A protein surface made of a short strand and several loops poses a mixed chemical problem. Its backbone groups, hydroxyls and carboxylates are already well served by water, so a binder must replace the hydrogen bonds it displaces while fitting around scattered aliphatic side chains. Here that surface belongs to a bacterial integron gene cassette protein, and the binder is a nanobody. All structures and binding effects are computational predictions, with no experimental measurement behind them.

Target sequence: MDQTATIITAVSTPEYKKIVIETLQGLRYTADLACFESVYCFPKNFAEWQKVSIDSDSLALIWSSRFEVHGDQVIALSMKKEALSFQNQSASCS

Starting nanobody: QVQLQESGGGLVQAGGSLRLSCAASGRTSSIRAVAWFRQTPGKEREFVAAITAPEGIILYADSVKGRLTISRGNAKNTVSLQMNVLKPDDTAVYYCAAIELGNKDGFQYWGQGTQVTVSS

Predicted complex (target, then binder):
């Protein structure tokens, strides 16, 4: 019984069916979620793909009430893992 | 908006202890997690420890397990980092950071940092 939870702090959608998440420990995972394409409620295009949100517990990616992907699933499907860089954060400037 | 202020840094001999505090103000009910990061000059900030709200899930970097303890502070809207058995390698500026509920854009709130210096 695994009690470890993946806390998602950021999500981005570099292209249709692909996702990048960041986690509380400052790790970044890139995953291809095309394996879920056969799910009836899978987002039908890139515009709908970009509408992803993070649930209030920060444990899952949500596209709709009928299509959600847990952070643990994203990690399990990830193609790339890397540490985040937070260099030079001295002021909030664009 | 959330504001974060670190305190408790200073100079300590190796083997000593320090207690850092991160005080949050503003829209604190929206905070999902508070994390500590540290940075040495010329290096990237590295994760140290985090605690989630409300359930209190705690995470530590492997390099600090057993020596550092993150907890909710006694004062309202504070998070503490108890640092024991300090080593010269723990010398860094320590930053607290926070994420809000439903945030998808990474850590957006950072404190100004507090210096911890561990002499041999």

Residues are numbered sequentially along each chain, not by an antibody scheme. Each variant makes one change to the current lead, which at first is the starting nanobody.

A50I enlarges a CDR2 alanine that rests against the target's Leu24. The variant is predicted to bind more weakly than the current lead. It cannot be placed on the target with confidence, so any explanation is tentative, but branched isoleucine may need more room than the site allows.

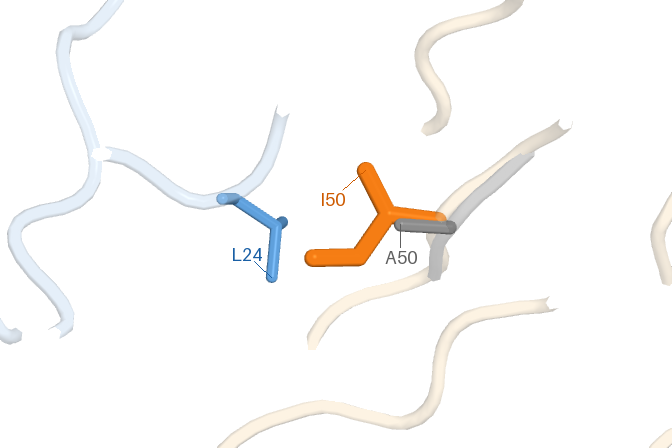
A50I beside target Leu24, with the variant laid onto the earlier pose; close-ups show the old side chain in gray, the new in orange and target residues in blue. Only one of the repeated predictions is pictured each time, with dashes for its possible hydrogen bonds; the discussion ignores those that don't recur across predictions.

K104R alters a CDR3 lysine that pairs backbone to backbone with the target's Val11, touches Val11 and Ile54, and hydrogen-bonds to the Val52 backbone. The variant is predicted to keep its affinity. Arginine preserves these contacts and also reaches the target's Gln50 backbone. However, the pose shifts, binder Phe37 and Arg45 leave target Phe86, and binder Asn103 loses a hydrogen bond, so gains and losses may cancel.

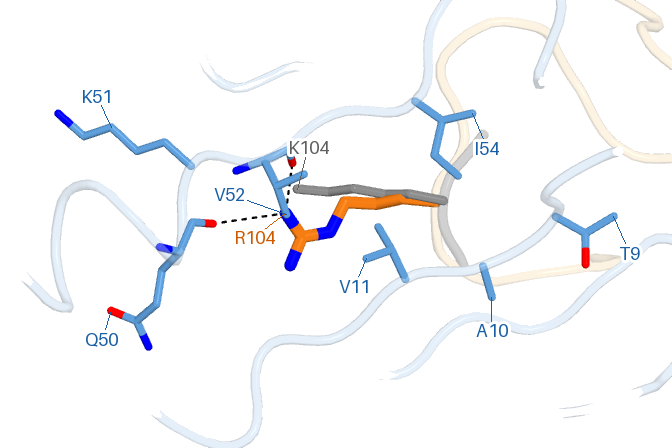
K104R with target Val11, Gln50, Val52 and Ile54.

N103V replaces that CDR3 asparagine, which in the current lead hydrogen-bonds to the target's Thr9 backbone. The computed call is weakened binding. No reliable pose emerges. Valine cannot form the side-chain bond, and it may also suit the loop's shape less well.

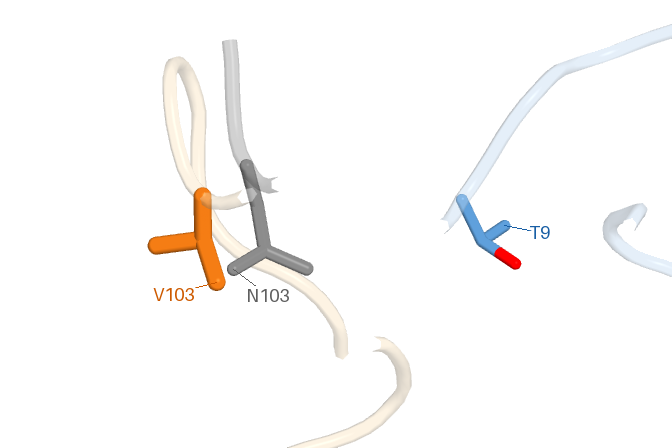
N103V with target Thr9.

E55R reverses the charge of a CDR2 glutamate that has no lasting contact with the target. The prediction is that binding improves, and this variant becomes the current lead. Arg55 lies against the target's Asp57 and forms a salt bridge with it. The pose shifts: binder Ala33 leaves target Leu24, while binder Arg32 moves from Asp57 to touch Ile54 and hydrogen-bond to the backbone of Ile8 and Thr9. Both the charge pairing and this rearrangement plausibly contribute.

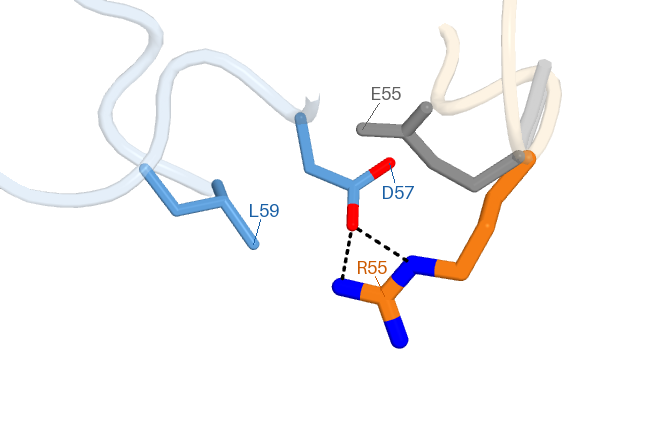
E55R with target Asp57 and Leu59, the old binder laid onto the new pose.

P54R replaces the neighboring CDR2 proline, which touches the target's Ser56. Binding is expected to be on par with the current lead, which stays in place. Arg54 contacts target Asp57 without forming a salt bridge. Binder Arg32 gains contact with Ser56 but loses its bond to Thr9, apparently an even trade.

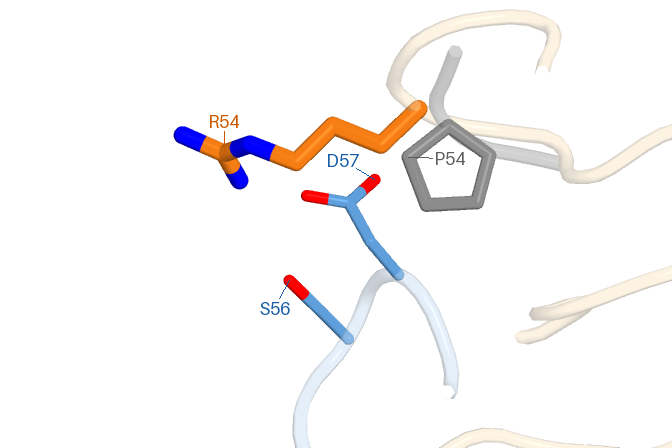
P54R with target Ser56 and Asp57.

A33L lengthens a CDR1 alanine that now makes no consistent target contact. The variant is predicted to gain a great deal of affinity and becomes the current lead. Leu33 reaches the target's Ile7, while binder Thr52 and Ile57 settle against target Asp57, Thr52 with a hydrogen bond. Leucine probably fills a hydrophobic gap and helps seat CDR2.

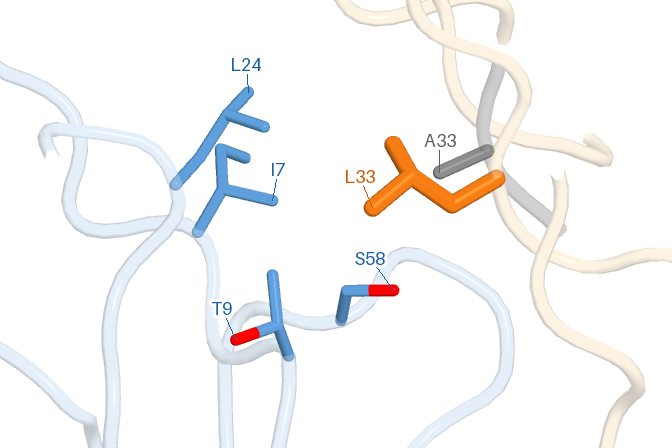
A33L with target Ile7, Thr9, Leu24 and Ser58.

R32K changes the CDR1 arginine that touches the target's Ile54 and hydrogen-bonds to Ser58 and the backbone of Ile8 and Thr9. The modelled verdict is weaker binding. Lysine keeps the Ser58 bond but turns from Ile8 and Thr9 to the Asp55 backbone. Binder Leu33 loses target Ile7, and binder Thr52 loses Asp57. Charge alone seems insufficient: arginine's broad guanidinium group can bridge acceptors that a compact amine cannot.

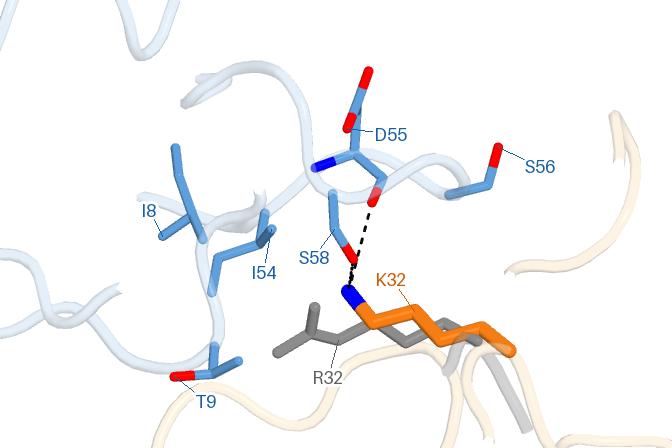
R32K with target Ile8, Thr9, Ile54, Asp55 and Ser58.

G106R adds a long side chain to a CDR3 glycine whose backbone hydrogen-bonds to that of the target's Thr9. Predicted binding deteriorates sharply. Arg106 forms a salt bridge with target Glu22, but sits near the like charge of target Arg28, and the backbone pairing disappears. The ion pair seems poor compensation for a close approach to the strand.

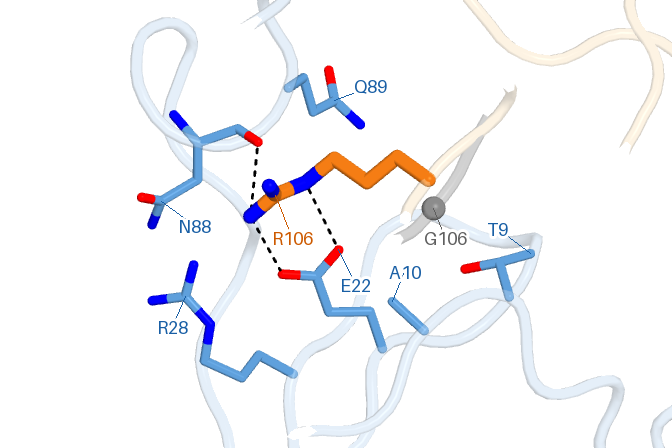
G106R with target Thr9, Glu22 and Arg28.

P54R returns, now alongside Leu33, with the proline still touching the target's Ser56. This variant is predicted to bind more strongly, and it becomes the current lead. Arg54 retains Ser56 and makes a hydrogen bond involving backbone with target Asp57. Binder Arg32 gains Ser56 without giving up Thr9, and binder Lys104 gains side-chain contact with target Val52. The seating provided by Leu33 may be what lets a previously neutral change pay off.

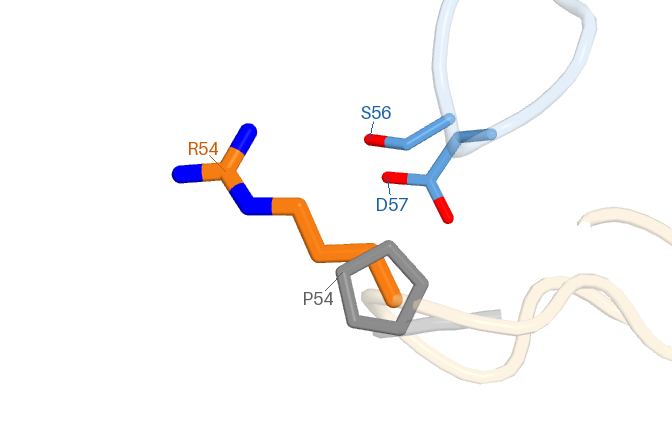
P54R in the Leu33 background, with target Ser56 and Asp57.

G106H puts a ring on the glycine paired with the target's Thr9. The variant is expected to lose affinity. Histidine touches and hydrogen-bonds to target Glu22, but the backbone pairing is again absent. Since this side chain is mostly uncharged, bulk is a likelier shared cause than charge repulsion.

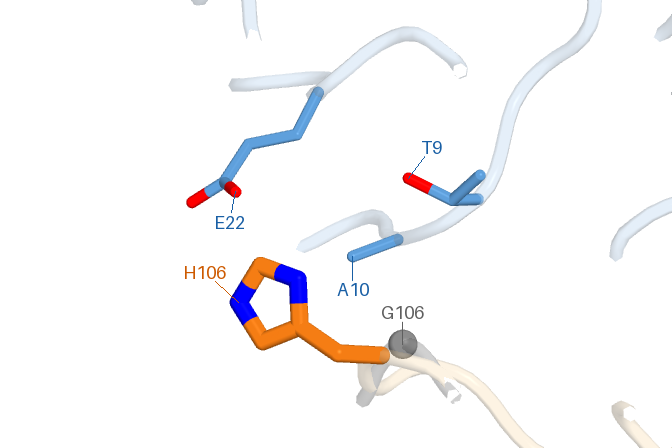
G106H with target Thr9, Ala10 and Glu22.

A50I is tried in the current lead, where the alanine still meets the target's Leu24. The computed call is greatly weakened binding. Isoleucine maintains that contact, but binder Arg32 loses its bond to target Thr9, Leu33 loses Ile7, and Arg54 loses its bond to Asp57. The extra bulk probably props the surfaces apart, consistent with the earlier result.

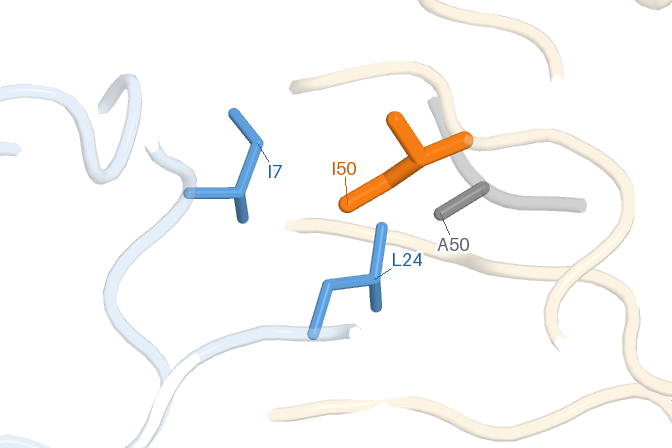
A50I with target Ile7 and Leu24.

R32L makes a hydrocarbon of the arginine that bonds to the target's Ile8, Thr9 and Ser58 and touches Ile54 and Ser56. The prediction is that binding deteriorates severely. Leucine retains only Ser56, and the contacts of binder Leu33 and Thr52 with Ile7 and Asp57, respectively, vanish. New contacts with target Ser85 and Phe86 do not make up the loss. As with lysine, removing the guanidinium appears to loosen the surrounding interface.

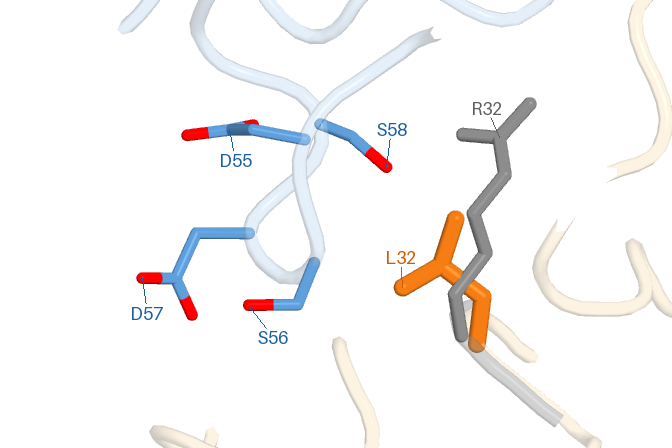
R32L with target Asp55, Ser56, Asp57 and Ser58, the old binder laid onto the new pose.

A53W enlarges a CDR2 alanine that only grazes the target's Ser56 and Asp57. The variant is predicted to bind less well than the current lead. Tryptophan finds no stable partner, while binder Arg32 and Arg54 lose their bonds to Thr9 and Asp57, and binder Lys104 loosens from Val52. The ring may disturb the loop while offering nothing in return.

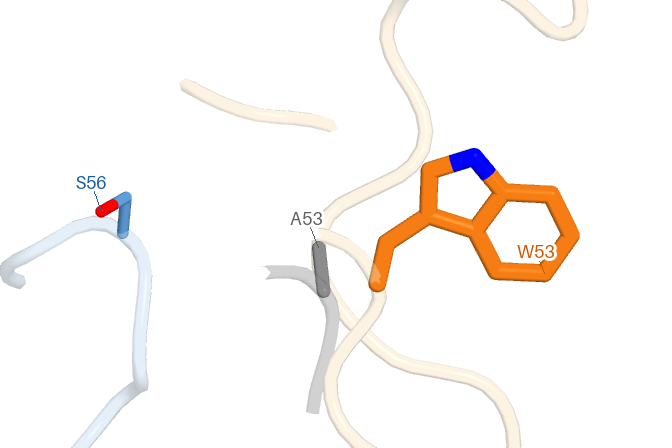
A53W with target Ser56.

R54H alters the arginine that touches the target's Ser56 and bonds to Asp57. The variant is predicted to retain its affinity, and the lead keeps arginine. Histidine preserves both interactions and also lies against Asp57. The hydrogen bond therefore seems to matter more here than a full positive charge.

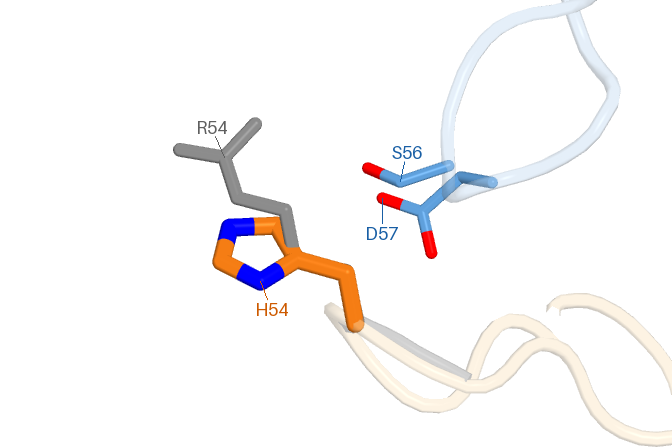
R54H with target Ser56 and Asp57.

N103S shortens the CDR3 asparagine, which by now merely brushes the target's Ile54. The modelled verdict is weakened binding. Serine brushes Ile54 too, so local contacts do not explain the result. Elsewhere, binder Arg32, Arg54 and Lys104 lose interactions with target Ser56, Asp57 and Val52. Together with the valine result, this suggests that asparagine helps shape the loop.

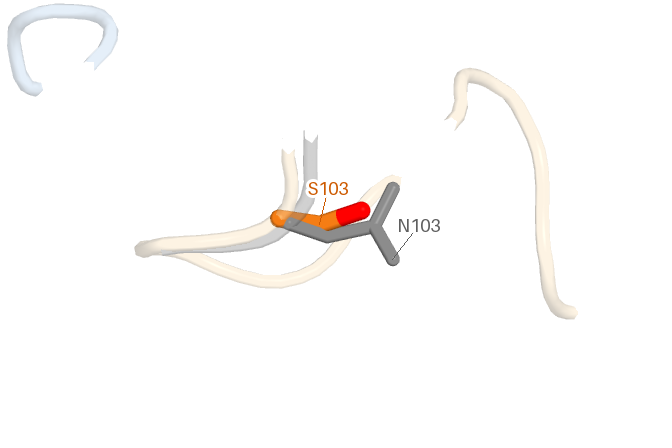
N103S, with the old binder laid onto the new pose and no target residue close enough to be drawn.

L59N makes polar a CDR2 leucine that lies against the target's Thr4, Ile7 and Leu24. Predicted binding holds steady, and the lead keeps leucine. Asparagine still touches Leu24 and hydrogen-bonds to target Gln25 and the Ala5 backbone. These bonds may offset both the lost hydrophobic contact and the interactions that binder Arg32, Arg54 and Lys104 again give up.

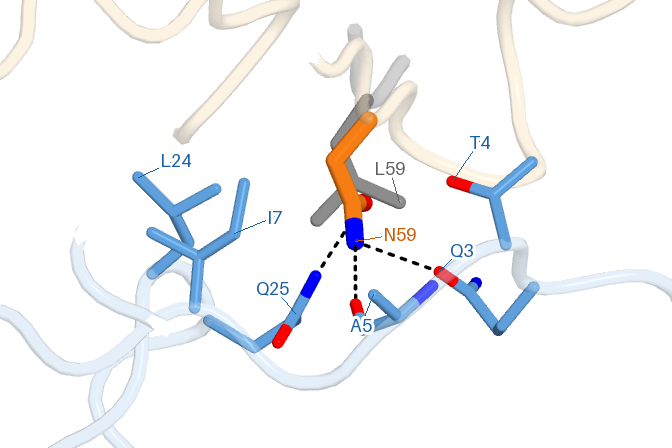
L59N with target Thr4, Ala5, Ile7, Leu24 and Gln25.

G106V places a branched, nonpolar side chain on the glycine that pairs with the target's Thr9. The variant is expected to bind far more weakly, and it yields no trustworthy pose. With charged, aromatic and aliphatic replacements all disfavored, the position probably needs glycine's small size or backbone freedom.

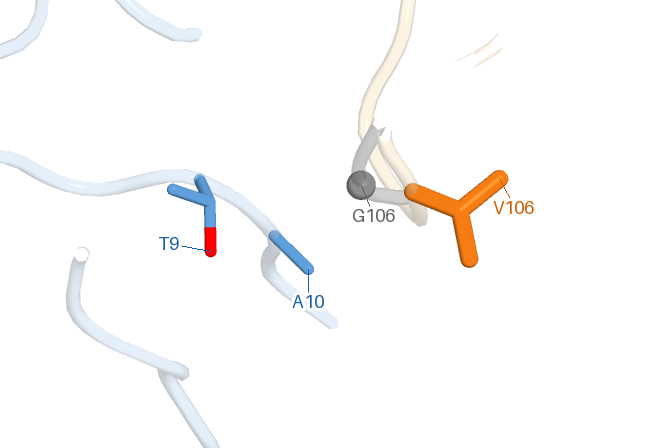
G106V with target Thr9 and Ala10, the variant laid onto the earlier pose.

R55Y replaces the arginine that engages the target's Asp57 through close contact, a backbone hydrogen bond and a salt bridge. The variant is expected to lose affinity. Tyrosine keeps the contact and hydrogen bond but cannot form the salt bridge, and binder Leu59 leaves target Thr4. Charge probably matters here, as the change from glutamate also suggested.

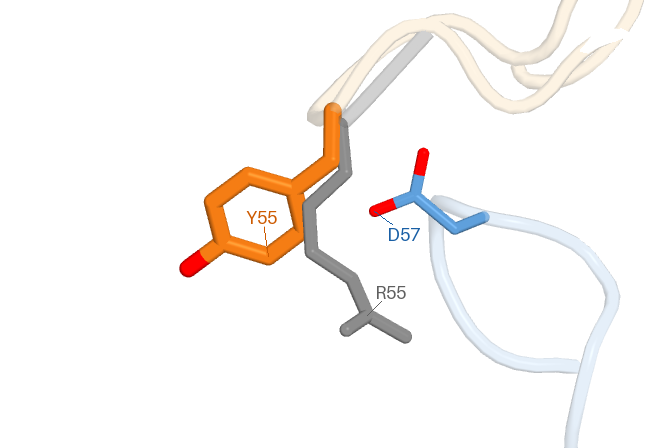
R55Y with target Asp57, the old binder laid onto the new pose.

The best design overall carries E55R, A33L and P54R. It is predicted to bind far better than the starting nanobody, although confidence in its modelled interface is only moderate.

Final nanobody: QVQLQESGGGLVQAGGSLRLSCAASGRTSSIRLVAWFRQTPGKEREFVAAITARRGIILYADSVKGRLTISRGNAKNTVSLQMNVLKPDDTAVYYCAAIELGNKDGFQYWGQGTQVTVSS

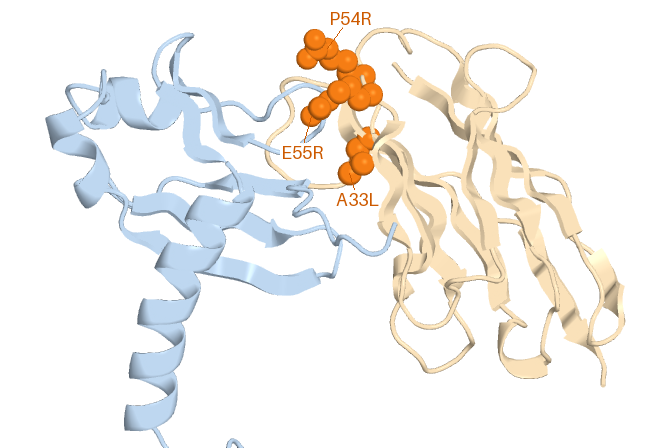
The final complex, with the target in pale blue, the binder in pale orange and the side chains that differ from the start as orange spheres.

For this target, the predictions favor a binder that satisfies the backbone from Ile8 to Val11, covers Ile7 and Leu24, and surrounds Asp57. The backbone is served by binder Arg32, Gly106 and Lys104, of which only the last accepts the replacement tried, arginine. The hydrophobic patch prefers leucine at binder position 33 and a small alanine at 50, with Phe47 and Phe107 also covering Leu24 and either leucine or asparagine at 59. Around Asp57, the models favor a positive charge at binder position 55, arginine or histidine at 54, and the hydrogen bond from Thr52.

The predictions argue against adding bulk at binder positions 50, 53 and 106, against replacing Asn103 despite its slight contact, and against giving up backbone hydrogen bonds to the target's Thr9 for side-chain contacts with its Glu22.